The target was an EsaB/YukD family protein from unclassified Bacillota.

Target sequence: MNSEKILIEINVAGVNRSFDCIVPRTLPARLLCRGFLELVEQSMGIPFGSYRQALLMSERTGRILSPEQTLDDADIDSGDTLYLV

Starting nanobody, numbered sequentially along the chain: QVQLQESGGGTVQPGGSLKLSCSAAPELMSGNYNFGWFRQAPGQEREFVAGILGYSFIEYYADSVKGRFTISRDNAMNAVYLQMNSVKAEDTAVYYCAAARSGGFRGLPENYEYWGQGTQVTVSS

Predicted structure:
Amino acid sequence: MNSEKILIEINVAGVNRSFDCIVPRTLPARLLCRGFLELVEQSMGIPFGSYRQALLMSERTGRILSPEQTLDDADIDSGDTLYLV
Amino acid sequence: QVQLQESGGGTVQPGGSLKLSCSAAPELMSGNYNFGWFRQAPGQEREFVAGILGYSFIEYYADSVKGRFTISRDNAMNAVYLQMNSVKAEDTAVYYCAAARSGGFRGLPENYEYWGQGTQVTVSS
């Protein structure tokens, strides 16, 4: 698998829906959140304007990623699940 | 003026591979545009296949193609690609490349601003 991107499962908290995404390892979490919110709107048809601040939490470590952390910084592995909260 | 042009369609055997290309105007590749592939079989609605976000390059896929198809983009070549592997008869359709401005993303075809003319893919036994 290309090491620039990894496979991540995104679980959308509150609606218990999951998406598999191929995600750049070096993208800051704040940009990841924005992209994931965009995907949720696409797949669920829900306007996400009411989600003004989304965060990513690692299922494996239980830690919330800081806005400028990348997946590399947070030691996220391919196949991990992130919760969009 | 033509902004997106698909190519690479054709006939392929079940289980085979085919790579589609979408030539995009440079301003779409340098701007904040998401790209997607859609397909339409006769008598059916146009359906989403795969997408790649413009600013984050996150890839996402319809369940029906996950694990078999890969979307990619090459900014130097002003191109977006769809690599189709392990193709099935159900993949027979006209495939369309589309672009929508990032940040205003909607999941419906009517939300995409630019469309190509389509390229036919036929999976025949």
């Amino acid at each position: 698998m290309n090491s620039e991107k990894i496979l991540i499962e995104i679980n959308v908290a509150g609606v218990n829906r999951s998406f598999d995404c191929i995600v750049p390892r070096t993208l800051p979490a704040r940009l990841l959140c924005r992209g994931f919110l965009e995907l949720v709107e696409q797949s669920m048809g829900i306007p996400f304007g009411s989600y003004r601040q989304a965060l990513l939490m690692s299922e494996r470590t239980g830690r919330i990623l800081s806005p400028e952390q990348t997946l590399d910084d947070a030691d996220i592995d391919s196949g991990d699940t992130l919760y969009l909260v | 003026q033509v902004q997106l042009q698909e190519s690479g369609g054709g006939t392929v055997q079940p289980g085979g591979s085919l790579k589609l290309s979408c030539s995009a105007a440079p301003e779409l590749m340098s701007g904040n545009y998401n790209f997607g592939w859609f397909r339409q079989a006769p008598g059916q609605e146009r359906e989403f296949v795969a997408g790649i976000l413009g600013y984050s390059f996150i890839e996402y896929y319809a369940d029906s193609v996950k694990g078999r198809f890969t979307i990619s983009r090459d900014n130097a070549m002003n191109a977006v690609y769809l690599q189709m592997n392990s193709v099935k008869a159900e993949d027979t359709a006209v495939y369309y490349c589309a672009a929508a401005r990032s940040g205003g993303f909607r999941g419906l075809p009517e939300n995409y601003e630019y469309w190509g003319q389509g390229t036919q893919v036929t999976v025949s036994s």

All structures and effects described here were predicted by computation, not measured.

## Variant 1

The binder's CDR2 took isoleucine 52 to methionine, tyrosine 55 to phenylalanine and tyrosine 60 to serine. On the target, Ile52 had grazed Lys5, Tyr55 had rested against Arg34, and Tyr60 had touched Leu39 and hydrogen-bonded to Gln42. The variant ranked lower than the starting design. It had no reliable pose, possibly because serine could not replace the ring at 60.

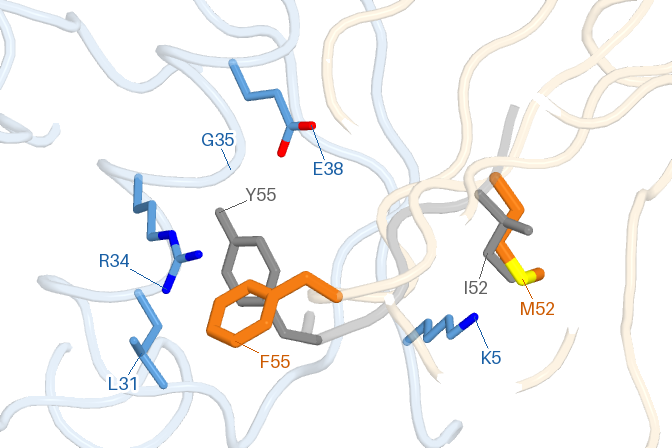
Tyrosine 55 to phenylalanine and isoleucine 52 to methionine, with old side chains gray, new ones orange, and target residues including Lys5 and Arg34 blue. Only one of the repeated predictions is pictured each time, with dashes for its possible hydrogen bonds; a bond that most other predictions lack is treated as absent in the text.

## Variant 2

Phenylalanine 57 to glycine in CDR2 accompanied serine 102 to glutamate in CDR3. Phe57's backbone had hydrogen-bonded to target Lys5, while Ser102 had brushed target Arg34 and Glu38. Predicted affinity was higher, and this became the parent. Glycine kept the backbone bond, Glu102 formed a salt bridge with Arg34, and binder Tyr55 gained target Leu31. The charge pairing plausibly helped, though neither change was tested alone.

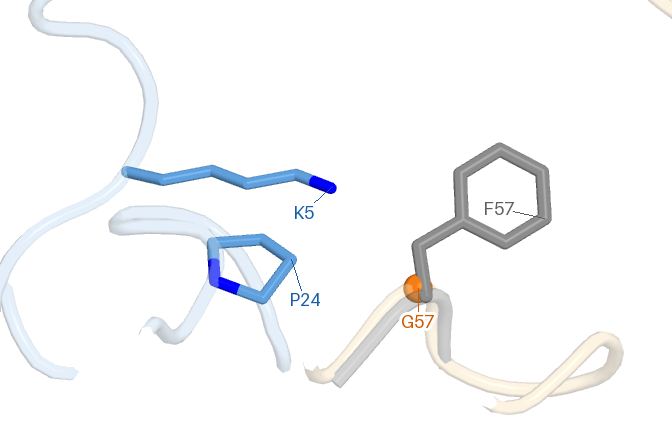
Phenylalanine 57 to glycine, beside target Lys5 and Pro24.

## Variant 3

CDR2 received isoleucine 52 to serine, isoleucine 58 to aspartate and glutamate 59 to methionine. Ile52 had grazed target Lys5, and Ile58 had nestled against target Cys21, Val23, Gly35 and Phe36. Glu59 had salt-bridged Lys5 and met target Ile22 through packing and backbone hydrogen bonding. The variant underperformed badly in silico, with no dependable pose. Putting a charge in a hydrophobic patch while removing a salt bridge was probably costly.

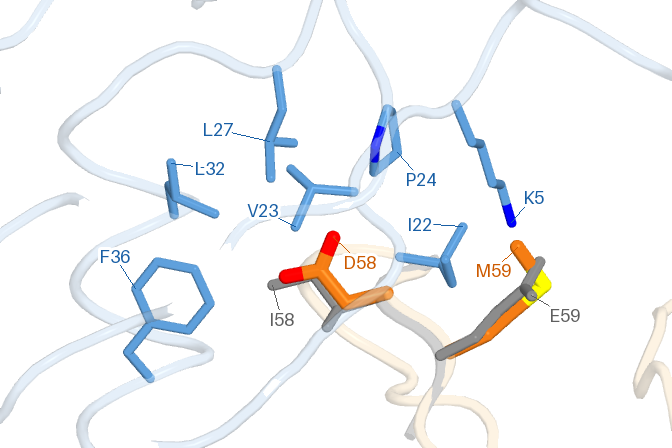
Isoleucine 58 to aspartate and glutamate 59 to methionine, overlaid on the parent's pose near target Lys5, Val23 and Phe36.

## Variant 4

The binder's changes were tyrosine 55 to phenylalanine and tyrosine 60 to phenylalanine. Tyr55 had contacted target Leu31 and Arg34, hydrogen-bonding to the latter, and Tyr60 now lay against target Phe19. The pair was predicted to be harmless but no gain, so the parent stayed. Phe55 kept the packing and Phe60 met target Leu39, suggesting that both hydroxyls were dispensable.

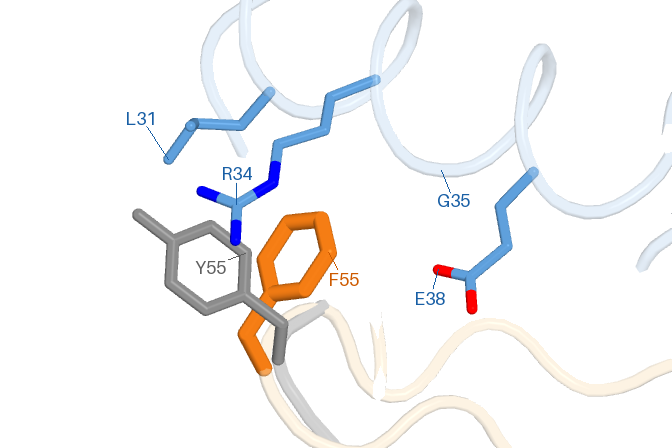
Tyrosine 55 to phenylalanine, near target Leu31 and Arg34.

## Variant 5

Tyrosine 55 to tryptophan and tyrosine 60 to arginine revisited those binder sites, alongside glycine 103 to glutamine in CDR3. Gly103's backbone had hydrogen-bonded to target Glu38. This combination ranked lower. Trp55 added target Gly35, and Arg60 kept Phe19 while hydrogen-bonding to target Ser43, but Gln103 only skimmed Glu38. The lost backbone bond may have outweighed the additions.

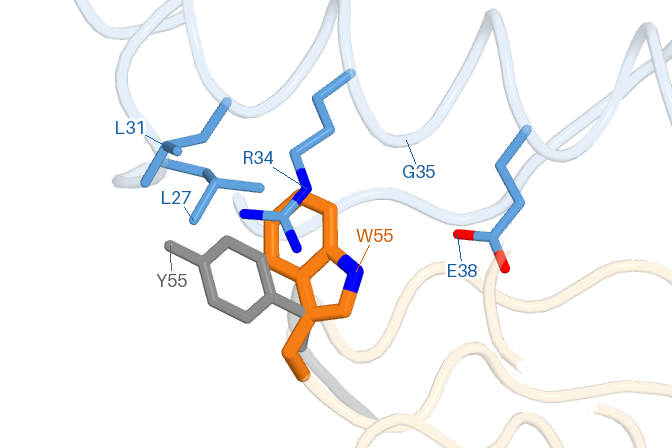
Tyrosine 55 to tryptophan, near target Leu31, Arg34 and Gly35.

## Variant 6

Asparagine 34 to lysine in CDR1 joined leucine 53 to proline in CDR2 and phenylalanine 105 to tyrosine in CDR3. Asn34 had hydrogen-bonded to target Glu38, while Leu53 and Phe105 had touched target Gly35 and Leu39, respectively. Predicted affinity was much lower. No credible pose emerged, perhaps because proline distorted CDR2.

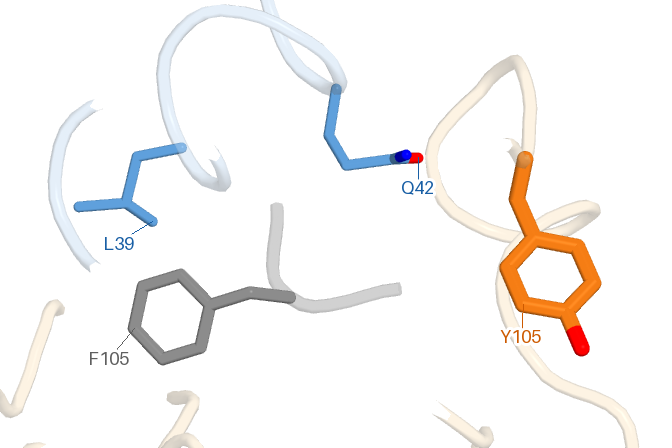
Phenylalanine 105 to tyrosine, overlaid on the parent's pose by target Leu39 and Gln42.

## Variant 7

The binder took tyrosine 55 to isoleucine, glycine 57 to histidine and phenylalanine 105 to valine. On the target, these residues had engaged Leu31 and Arg34, Lys5, and Leu39, respectively. The variant outperformed the parent in silico and replaced it. His57 kept the backbone bond, but Ile55 only brushed Arg34, Val105 had no stable contact, and binder Tyr60 left target Phe19. These contacts did not explain the gain.

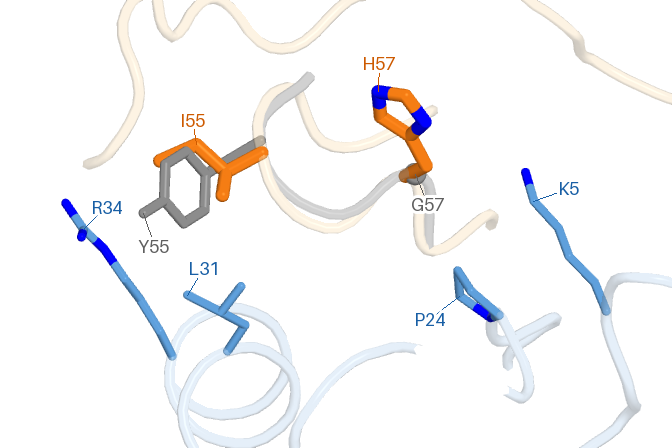
Glycine 57 to histidine and tyrosine 55 to isoleucine, near target Lys5 and Arg34.

## Variant 8

Glutamate 59 to arginine came with tyrosine 60 to isoleucine in CDR2. Glu59 had held target Lys5 and Ile22, and Tyr60 had leaned on target Leu39. The pair was predicted to be very harmful. The pose moved, and although Ile60 spread across target Phe19, Cys21, Phe36 and Leu39, Arg59 sat near the positive Lys5, which lost its bond to binder His57. Repulsion was a likely cause.

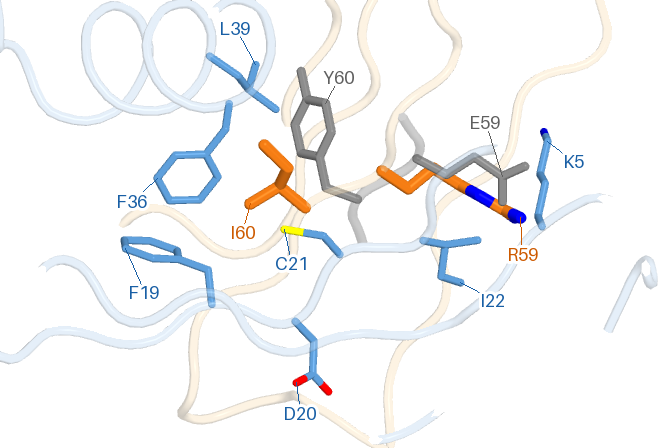
Glutamate 59 to arginine and tyrosine 60 to isoleucine, near target Lys5, Phe19 and Leu39.

## Variant 9

Glutamate 59 to arginine returned, with glycine 104 to lysine and arginine 106 to lysine in CDR3. Glu59 had paired with target Lys5, while Gly104 and Arg106 had only grazed target Glu38 and Gln42, respectively. The variant ranked far lower. Its placement was unresolved, again consistent with a positive charge being unwelcome beside Lys5.

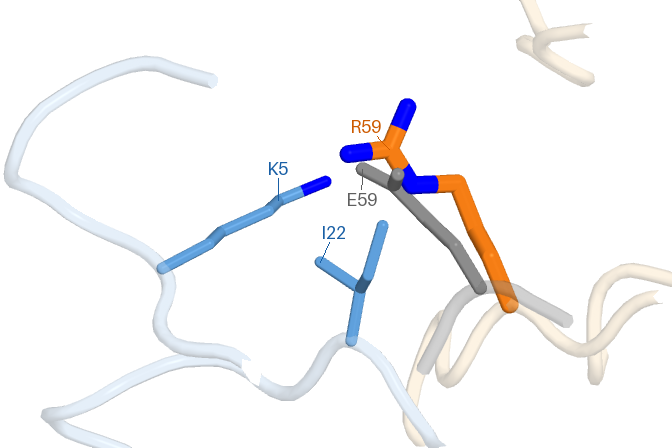
Glutamate 59 to arginine, beside target Lys5 and Ile22.

## Variant 10

Isoleucine 55 to tyrosine and histidine 57 to glycine restored earlier CDR2 residues, and CDR3 received glycine 107 to leucine. Ile55 had brushed target Arg34, His57 had bonded to target Lys5, and Gly107 had lacked a lasting contact. Predicted affinity rose, making this the parent.

In a shifted pose, Leu107 lay against target Phe19 and Leu39, a hydrophobic match that plausibly drove the gain. Gly57 kept its bond, while Tyr55 had no steady partner. Binder Ser56 and Ile58 reached target Leu27, and binder Tyr61 paired its backbone with target Asp20. Binder Asn34 and Leu53 lost their holds on the target's helix.

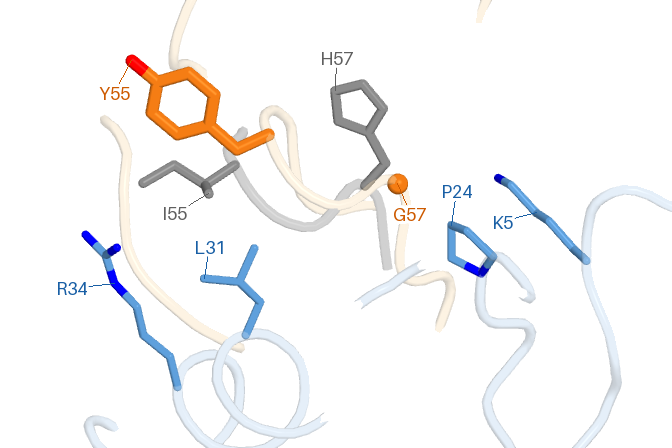
Histidine 57 to glycine and isoleucine 55 to tyrosine, near target Lys5 and Arg34.

## Variant 11

The binder received leucine 53 to phenylalanine, tyrosine 60 to phenylalanine and valine 105 to asparagine. Leu53 had skimmed target Gly35, and Tyr60 target Asp20 and Cys21. Val105 now touched target Phe36 and shared a backbone hydrogen bond with Gly35. This set underperformed severely in silico and had no trustworthy pose. Polar asparagine may have suited Phe36 poorly, or Phe53 may have crowded the helix.

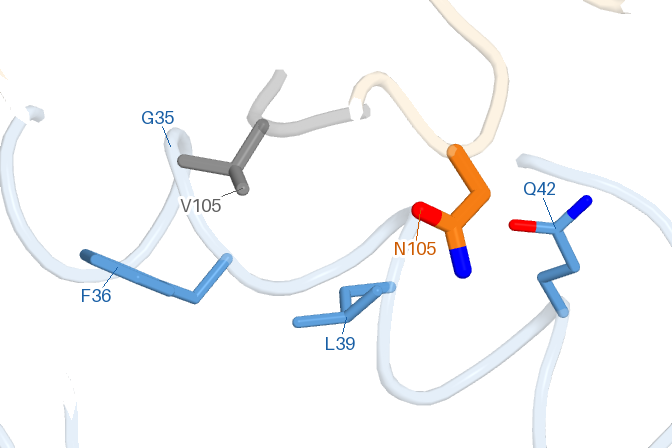
Valine 105 to asparagine, overlaid on the parent's pose near target Gly35 and Phe36.

## Variant 12

CDR3 took glycine 103 to arginine and asparagine 111 to glutamate, where the old residues had lightly touched target Glu38 and Gln42, respectively. Predicted affinity fell sharply. Arg103 rested on target Glu38 and Phe48, and Glu111 hydrogen-bonded to Gln42, so the contacts gave no explanation. The loop may have needed glycine's flexibility.

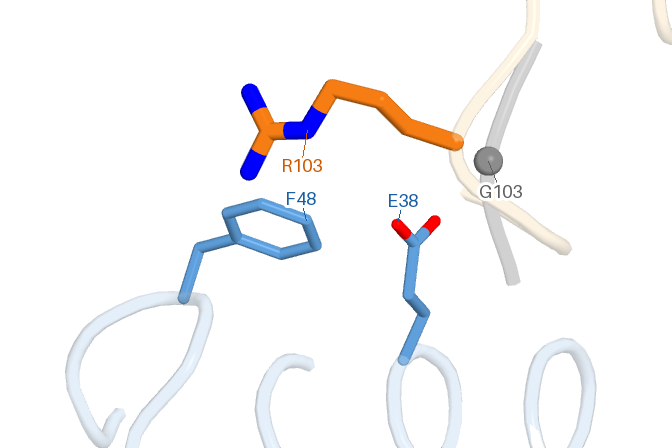
Glycine 103 to arginine, near target Glu38 and Phe48.

## Variant 13

The binder's changes were isoleucine 58 to leucine and glycine 103 to methionine. Ile58 had sat among target Val23, Leu27 and Leu32, with Gly103 just reaching target Glu38. They were predicted to be harmful. Leu58 traded Leu27 for target Cys21, Met103 touched target Arg34, and binder Lys66 salt-bridged target Asp20. Binder Glu102 came close to Glu38, a like-charge pairing that may have contributed.

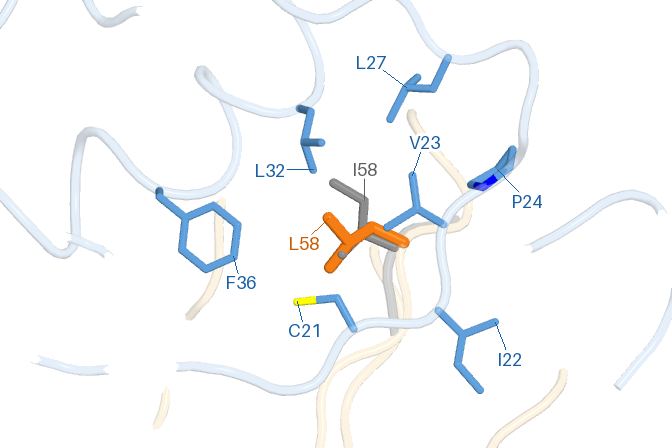
Isoleucine 58 to leucine, among target Cys21, Val23, Leu27 and Leu32.

## Variant 14

Glycine 57 to phenylalanine, glycine 103 to arginine and leucine 107 to glycine were combined in the binder. On the target, Gly57 had bonded to Lys5, Gly103 had grazed Glu38, and Leu107 had covered Phe19 and Leu39. The result ranked far lower. Phe57 kept the bond, but Arg103 approached the positive target Arg34, and Gly107 only brushed target Gln42. Much of variant 10's rearrangement reversed, suggesting that Leu107 had supported it.

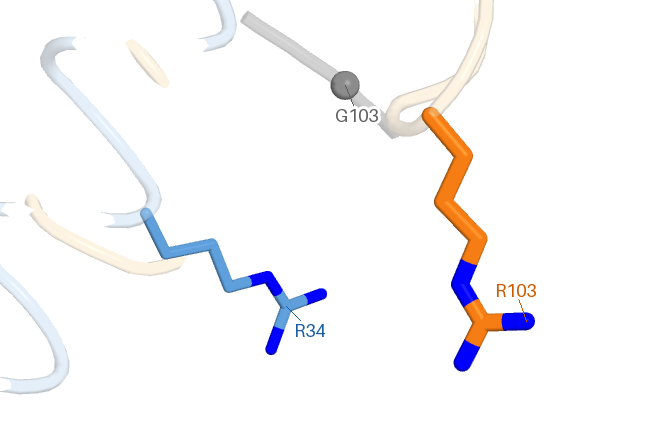
Glycine 103 to arginine near target Arg34, with the parent overlaid on the variant's pose.

## Variant 15

The binder took isoleucine 52 to aspartate, valine 105 to aspartate and leucine 108 to threonine. Ile52 and Leu108 had skimmed target Lys5 and Gln42, respectively, while Val105 had held target Gly35 and Phe36. Predicted affinity was far lower. The pose changed, leaving Asp52 and Thr108 without stable partners and Asp105 barely reaching Gln42. The hydrophobic surface around Phe36 probably disfavored a charge.

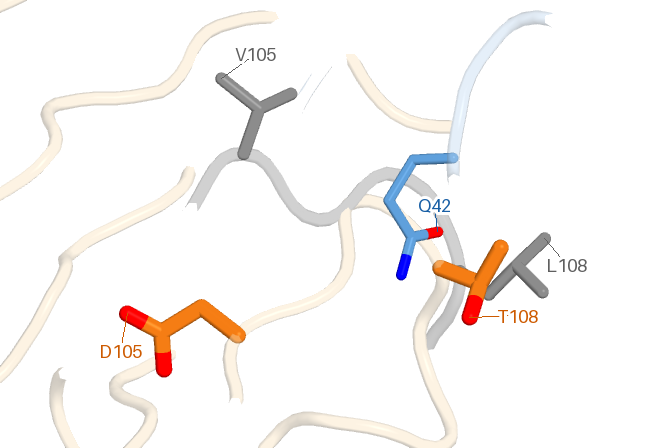
Valine 105 to aspartate and leucine 108 to threonine near target Gln42, with the parent overlaid on the variant's pose.

## Variant 16

CDR3 received valine 105 to phenylalanine, arginine 106 to leucine and leucine 107 to isoleucine. On the target, Val105 had engaged Gly35 and Phe36, Arg106 had salt-bridged Glu38, and Leu107 had touched Phe19 and Leu39. The set was predicted to be helpful and was carried forward.

Phe105 kept valine's contacts and added Leu39, Leu106 lay against target Glu38 and Phe48, and Ile107 retained Leu39. Binder Leu53, Ile58 and Tyr60 gained target Gly35, Phe36 and Phe19, respectively. Broader hydrophobic packing apparently outweighed losing the salt bridge and binder Tyr61's contacts.

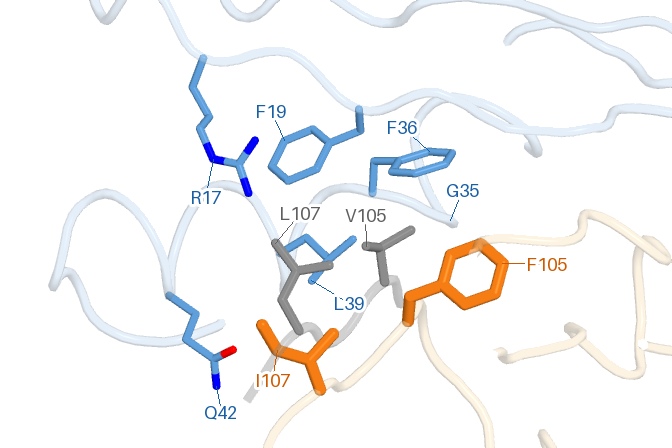
Valine 105 to phenylalanine and leucine 107 to isoleucine, near target Phe19, Phe36 and Leu39.

## Variant 17

The binder's changes were glutamate 59 to aspartate, tyrosine 60 to isoleucine and leucine 108 to phenylalanine. On the target, Glu59 had held Lys5 and Ile22, Tyr60 had covered Phe19, Phe36 and Leu39, and Leu108 had touched Gln42. The variant ranked far lower, without a convincing pose. Aspartate may have been too short for Lys5, though either other change could have been responsible.

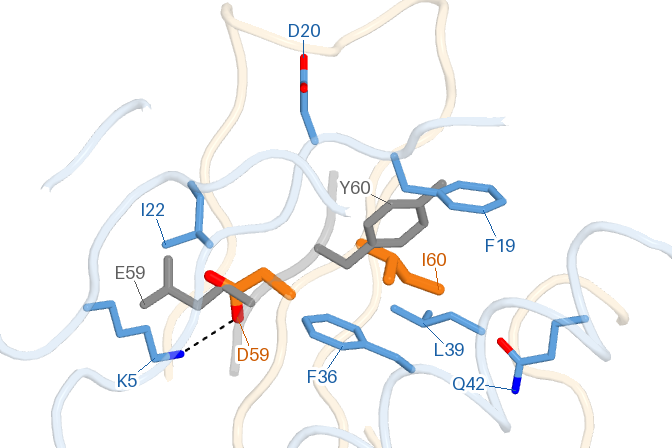
Glutamate 59 to aspartate and tyrosine 60 to isoleucine, near target Lys5, Phe19 and Phe36.

## What the predictions favored

Variant 16 was the best design, ranking far higher than the start with a confidently modelled interface. It differed from the start at Gly57, Glu102, Leu106 and Ile107.

Final sequence: QVQLQESGGGTVQPGGSLKLSCSAAPELMSGNYNFGWFRQAPGQEREFVAGILGYSGIEYYADSVKGRFTISRDNAMNAVYLQMNSVKAEDTAVYYCAAAREGGFLILPENYEYWGQGTQVTVSS

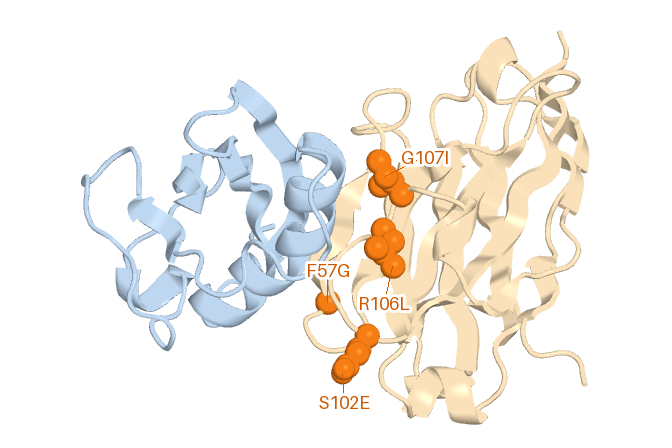
The final complex, target pale blue and binder pale orange, with side chains that differ from the start as orange spheres.

Along the target's strands, the predictions favored binder Glu59 pairing with Lys5 and Ile22, supported by binder Lys66 opposite Asp20. Binder position 57 bonded to Lys5 through its backbone and accepted varied side chains. Isoleucine at 58 suited the patch formed by target Cys21, Val23, Leu27, Leu32 and Phe36, and an aromatic ring at 60 suited target Phe19, Phe36 and Leu39.

Against the target's helix, they favored hydrophobic binder residues at 105 to 108, covering target Phe36, Leu39, Gln42 and nearby Phe48. Binder Leu53 and the backbone of 105 met target Gly35, while binder Gly104 and Asn111 hydrogen-bonded to target Glu38 and Gln42, respectively.

The binder changes to avoid were polar or charged residues at 58 or 105, and any replacement of Glu59 or Gly103, especially a positive one. Each came only alongside other changes, so these cautions remained inferences.